The target is the mitochondrial serine/threonine-protein phosphatase PGAM5.

Target sequence: MKNDNRSPEFLLNAKKYDKASDAEKKKMDEEVKATATRHIILIRHGQYVMDSEKKNLTPLGREQAALVGKRLADSGLKFDGLVMSTMARATETAEIILERMPELKRISCSLLEEGPPYPPVPAVDHWKPPHSEFFSESARIESAFRRHIHRAPPSQKEDSHEIIVCHANVIRYFVCRYVPTSWLIC

Starting nanobody sequence: QVKLQQSGGGLVQPGGSLRLSCAASESVSNIRSMGWYRQAPGNQRELVATIGKYGIIKYADSVKGRFTISRDNAKNTVYLQMNNLEPGDTAVYYCNLSVWRNHNNYDNYWGQGTQVTVSS

In silico complex, binder last:
């Protein structure tokens, strides 16, 4: 299944492409063709304290994060980076994972924060947020998808393994957005 | 500014042991990790061992089972116990303190270096 989400490099070339001759367009198409694969590993944060102001990980949540970090470090894969949600529970999960991979670069991204991109199915009687929240949150999470879930740029010549630490609804959105909807209930 | 003062090191026969110490001049908030790196002549500096904020330890494969890192937070000090030393362990050993500047970036502070020589 081919992901149509292009790297940002292609967007910078759109105006030049529209004005180019057919021969120039063919050359430009070859130059933007992806030749490498990005392997995206989506990790949900560990168990956290829901009824607290900070919503940090529980002791069990920290143990969960440590086990995931050990599994990743022992996998034999060479990771190329980690992106994490700015929410405390995701940041703490990522920090714990990275203690086993101290050379691995990390980036914090607020677009990866948890939120409701869809009304729940089935409906939840106790929870009925305004429809505008679903629209704005789906737009934010779609922006996160486009930023992080795209084909490798043409400049990338070798496969990569990249980690994203985030949340249940964001992961579900990414999976459903990536895979044809006829196969999944989104 | 934080300064790292190293002690220990020296000449030892193969199979011998040494203990390195590294004391930070002050307590530092936002610690990412403390640890040890080494550099042999003609080579790049390489990780030996680190201990993170959450106490998770990473060792280089070449030293696993022989080296032990430990930390005394009250003294702002990290130690490296090196057992069953081999000639391949000969290098300058550098203490490292890694401190978060913001969510994405960190700064490294380095000790002055301590020579370890393993020779018959």

All structures here, and all verdicts on whether a change strengthens, weakens or preserves binding, are computed rather than measured.

The first trial makes the change G52->R in the binder's CDR2 loop (numbering runs sequentially along each chain). The glycine only grazes the target's E99. The mutation is predicted to compromise affinity severely. No reliable bound arrangement emerges. Although arginine could in principle pair with glutamate, there is probably too little room here for so long a side chain.

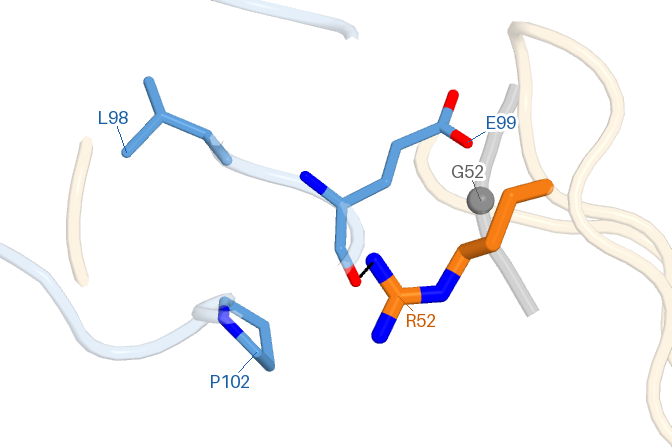
The binder's G52->R change near target L98, E99 and P102, with the old side chain in gray, the new one in orange and target residues in blue. Each close-up shows one of several predicted models, with close polar atoms joined by dashes; only those that persist from model to model count as bonds in the text.

Next comes I56->V, also in CDR2. The isoleucine rests against the target's A66, I96, E99 and R100, and its backbone hydrogen-bonds to E99. Introduced into this binder, valine is a predicted setback. It keeps the contacts with E99 and R100 but no longer reaches A66 or I96, and the binder's N104 loses touch with target I107. The shorter side chain seems to give up packing while offering nothing in return.

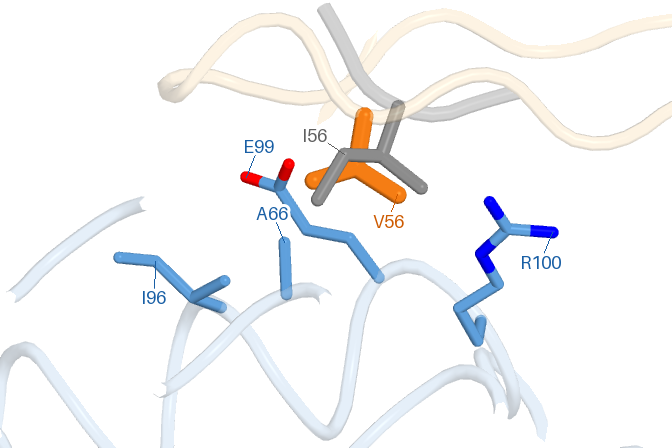
I56->V beside target A66, I96, E99 and R100.

K53->Y alters a CDR2 residue that hydrogen-bonds to target E99 through its backbone. In the model, the change appears highly detrimental to binding. The variant has no dependable placement on the target. Tyrosine could make the same backbone bond, so the cause may be the ring's bulk or the loss of a positive charge near the target's E95 and E99.

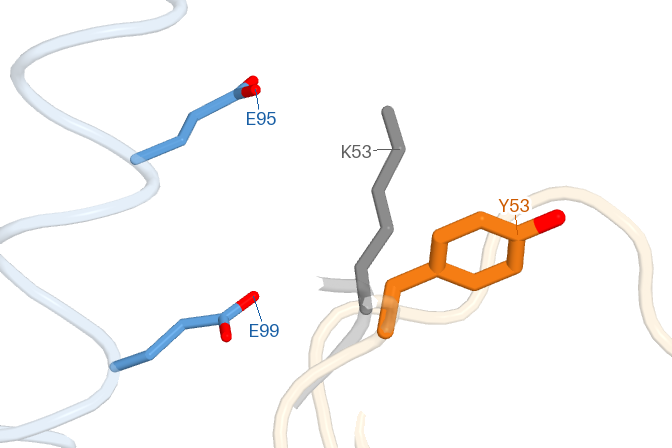
K53->Y laid onto the earlier design's pose, with target E95 and E99.

Y54->K replaces a CDR2 tyrosine that lies across the target's helical residues R62, E92, E95, I96 and E99. It hydrogen-bonds to E95 and, through its backbone, to E99. Predicted affinity falls sharply. The model cannot settle on a complex. Lysine might seem suited to so many glutamates, but a flexible charged chain is probably a poor substitute for a broad ring with a hydroxyl at its tip.

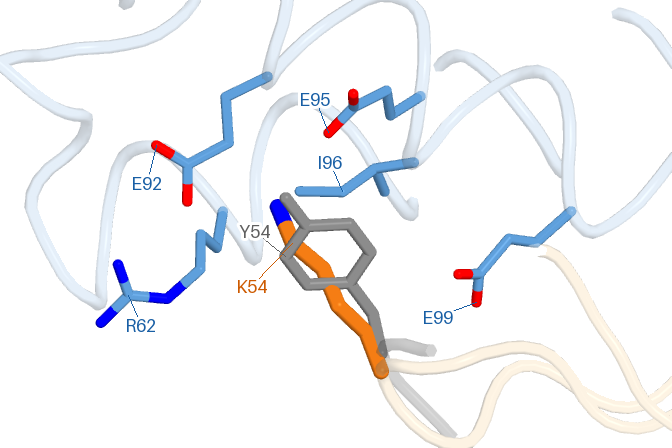
Y54->K laid onto the earlier design's pose, with target R62, E92, E95, I96 and E99.

I56->E puts an acid in place of the isoleucine that contacts target A66, I96, E99 and R100. The computed binding outlook is strongly negative. No trustworthy pose is found. A carboxylate here would sit near the target's E99 and a partly nonpolar surface, and repulsion and the cost of shedding water plausibly outweigh any attraction to R100.

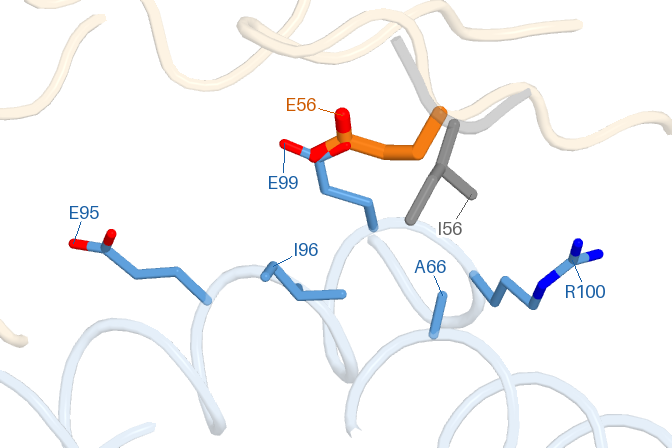
I56->E laid onto the earlier design's pose, with target A66, E95, I96, E99 and R100.

I56->T exchanges the same isoleucine, with its packing from target A66 to R100, for a small polar residue. This mutation is predicted to boost affinity. Threonine packs only against E99, but adds a side-chain hydrogen bond to it alongside the backbone one. The binder also shifts. Its R32 trades a hydrogen bond to the backbone of target P102 for a salt bridge with E103, and its N104 gains a hydrogen bond to the backbone of target R106. Meanwhile, binder Y54 leaves target R62 and binder K58 leaves P102. Threonine is about the size of valine, so its hydroxyl and the altered pose probably make the difference. T56 is carried forward in the best design so far.

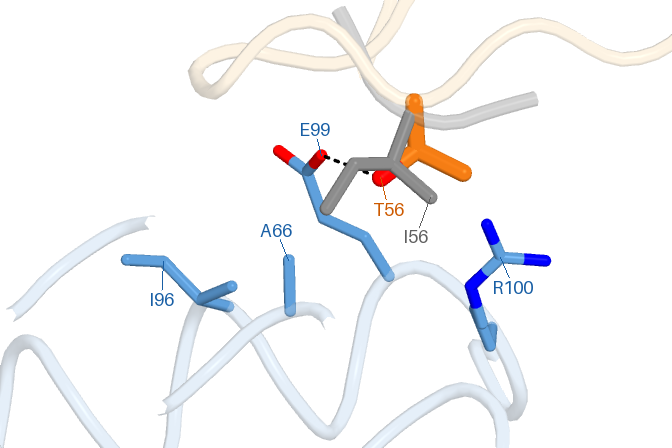
I56->T beside target A66, I96, E99 and R100.

The next trial combines G52->A with T56->F. The glycine hardly meets target E99, while the threonine packs against it and hydrogen-bonds through both side chain and backbone. Together, the changes are a predicted improvement for binding. A52 now rests on E99. F56 gives up the side-chain hydrogen bond, keeps the backbone one and packs against both E99 and R100, while binder Y54 regains target R62. A methyl group may fill a small gap, and a ring can lie along the nonpolar stems of charged side chains, but this trial cannot apportion the credit. Both changes enter the best design so far.

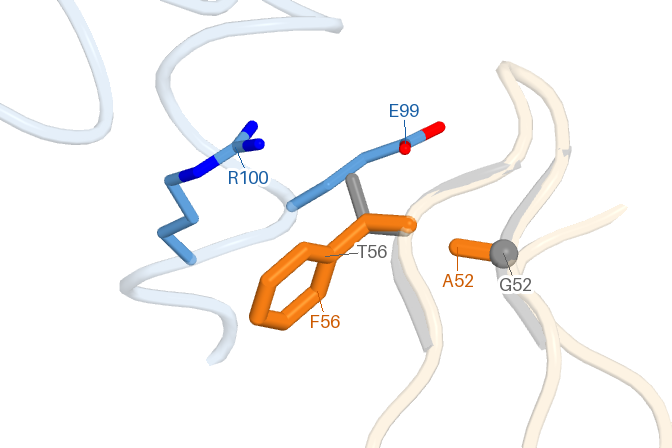
G52->A and T56->F with target E99 and R100.

Y54->R removes the tyrosine that now touches target R62, E95, I96 and E99 and hydrogen-bonds to both glutamates. The change appears very damaging to predicted binding. The model offers no convincing complex. As with lysine, a positive charge does not seem to make up for the ring, and the target's nearby R62 may repel it.

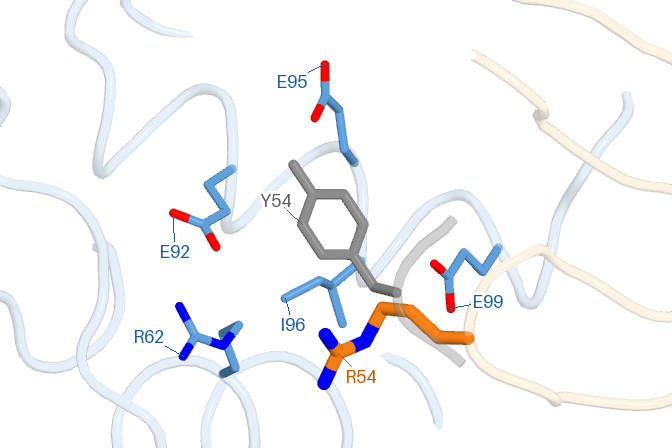
Y54->R with target R62, E92, E95, I96 and E99.

M34->R and F56->T are tried together. M34, in CDR1, has no lasting contact with the target, while F56 lies against target E99 and R100 and bonds to E99 through its backbone. Computed affinity is reduced. R34 also makes no lasting contact. T56 restores the side-chain hydrogen bond to E99 and still touches R100, but binder Y54 loses target R62. Losing the ring may be the cost. However, position 34 usually points into a nanobody's core, where arginine could disturb the fold, so neither change can be blamed alone.

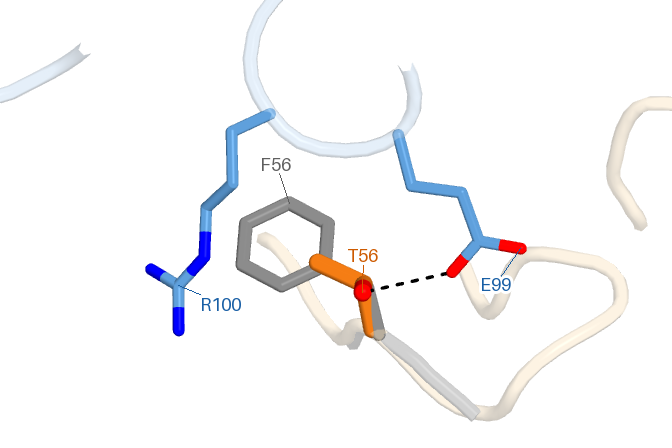
F56->T with target E99 and R100.

Y54->M offers an uncharged replacement for the tyrosine that spans target R62, E95, I96 and E99. The predicted outlook for binding is much poorer. Methionine packs against E92, E95, I96 and E99 and keeps the backbone bond, but loses the hydrogen bond to E95 and the contact with R62. Unwanted charge therefore cannot explain every loss at this position. The tyrosine's flat shape, its hydroxyl, or both seem to matter.

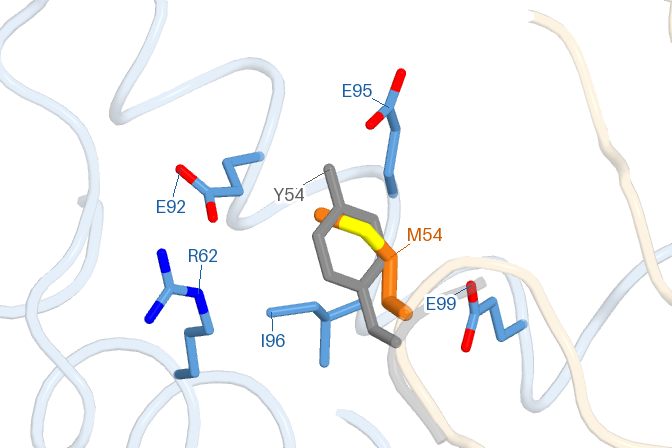
Y54->M with target R62, E92, E95, I96 and E99.

Y106->W enlarges an aromatic residue in the binder's CDR3 that makes no persistent contact with the target. The mutation is expected to leave affinity about where it was. Tryptophan makes no persistent contact either, which probably explains the indifference. The best design so far keeps Y106.

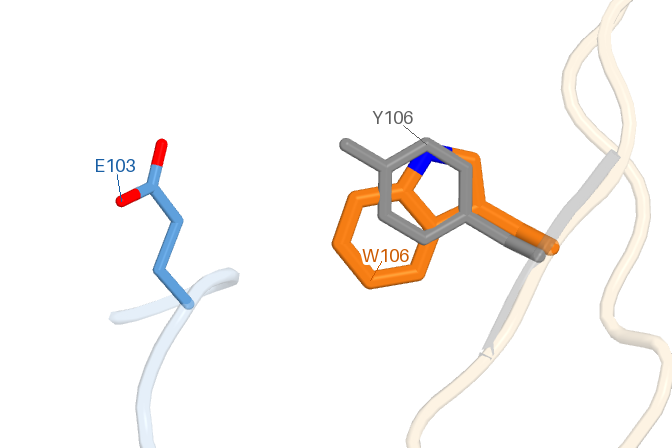
The binder's Y106->W change, with target E103.

A52->K lengthens the binder's small side chain that rests on target E99. Lysine here is a major predicted setback. It still touches E99 but forms no salt bridge with it. The contacts alone do not explain the loss, though the earlier arginine result also suggests a space too tight for long, charged residues.

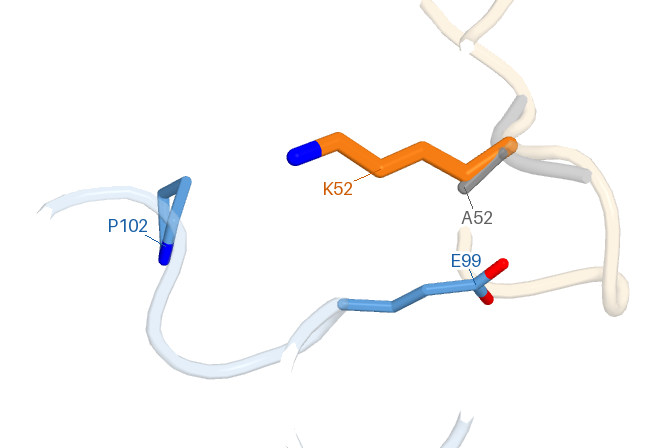
A52->K with target E99 and P102.

F56->R swaps the ring lying on target E99 and R100 for a positive side chain. In the computation, this appears severely detrimental to binding. No well-defined pose remains. Arginine may be repelled by the target's R100. Since glutamate also fared badly, this position seems to prefer an uncharged residue.

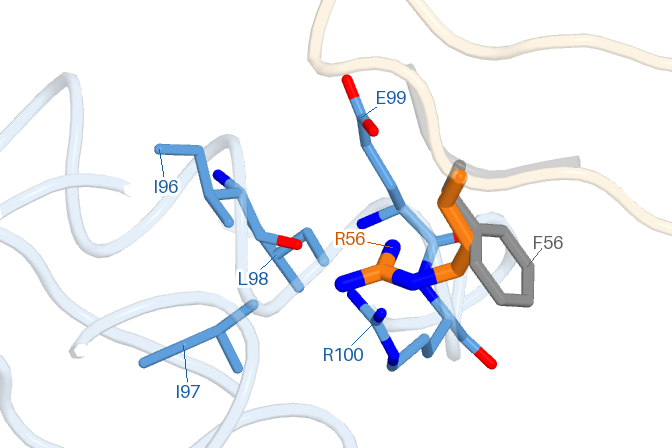
F56->R laid onto the earlier design's pose, with target I96, I97, L98, E99 and R100.

Y54->R is then paired with F56->V. The tyrosine contacts target R62, E95, I96 and E99, and the phenylalanine contacts E99 and R100. Predicted affinity is heavily compromised. The model finds no credible placement for the binder. Y54->R did this on its own, so the trial says little about what valine contributes.

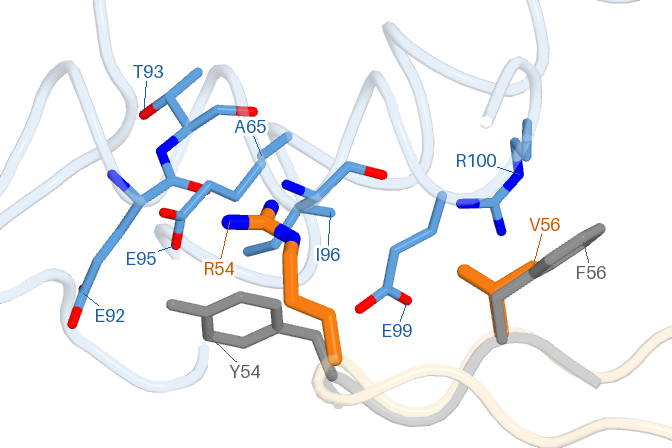
Y54->R and F56->V laid onto the earlier design's pose, with target A65, E92, T93, E95, I96, E99 and R100.

A52->S adds a hydroxyl to the binder's alanine that sits against target E99. The modelled binding outlook is negative. Serine still packs on E99 but gains no hydrogen bond to it. A polar group in a snug space without a partner may cost more than it returns, although the loss is milder than with lysine.

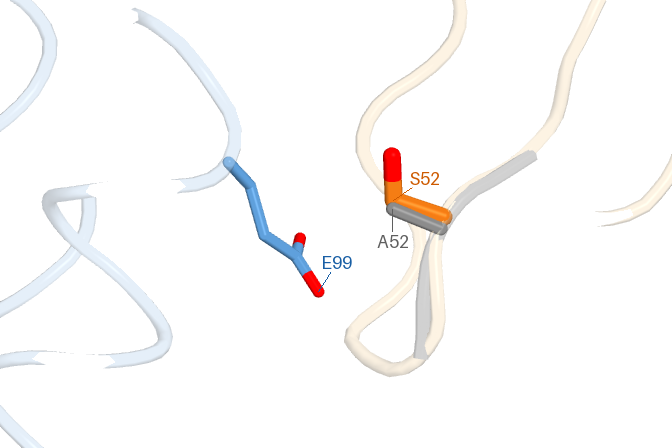
A52->S with target E99.

H103->L changes a CDR3 residue that packs against R106 and S108 on a target strand and hydrogen-bonds to R106 through its backbone. The mutation is predicted to raise affinity. Leucine loses that hydrogen bond but contacts I107 as well as R106 and S108. A branched nonpolar side chain probably fits this stretch of strand better than the polar histidine ring. L103 is kept.

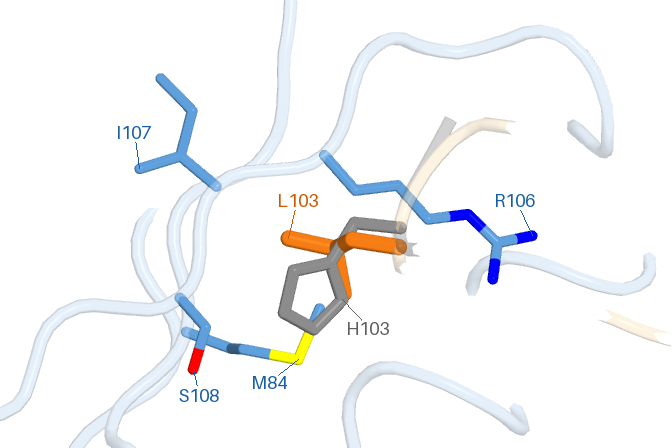
The binder's H103->L change, with target M84, R106, I107 and S108.

The best design overall carries G52->A, I56->F and H103->L. It is predicted to bind far better than the starting nanobody, and its interface is modelled with confidence.

Final sequence: QVKLQQSGGGLVQPGGSLRLSCAASESVSNIRSMGWYRQAPGNQRELVATIAKYGFIKYADSVKGRFTISRDNAKNTVYLQMNNLEPGDTAVYYCNLSVWRNLNNYDNYWGQGTQVTVSS

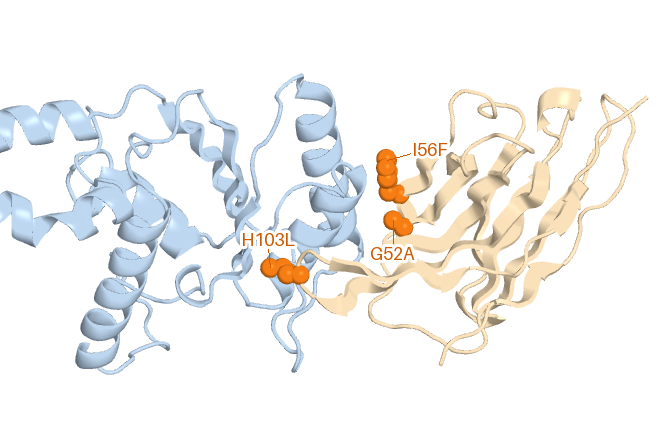
The whole final complex, with the target in pale blue, the binder in pale orange and the side chains that differ from the start as orange spheres.

The predictions favor a binder whose CDR2 fits closely against the target's helical surface around E95, I96, E99 and R100, with the backbone of binder residues 53, 54 and 56 hydrogen-bonding to E99. Position 54 favors tyrosine, which packs broadly and bonds to E95, and position 53 does much better with lysine than with tyrosine. Position 52 favors a very small side chain, with alanine ahead of serine. Position 56 favors an uncharged residue that engages E99, either threonine through its hydroxyl or, alongside A52, phenylalanine through packing that extends to R100.

Beyond the helices, the favored design pairs binder R32 with target E103 and sets binder W100, L103 and N104 against the strand at target R106, with nonpolar leucine preferred to histidine at 103. Enlarging the binder's Y106 brings no predicted gain. The main thing to avoid is answering the target's glutamates with new charges at binder positions 52, 54 or 56, since every such change is predicted to weaken binding greatly.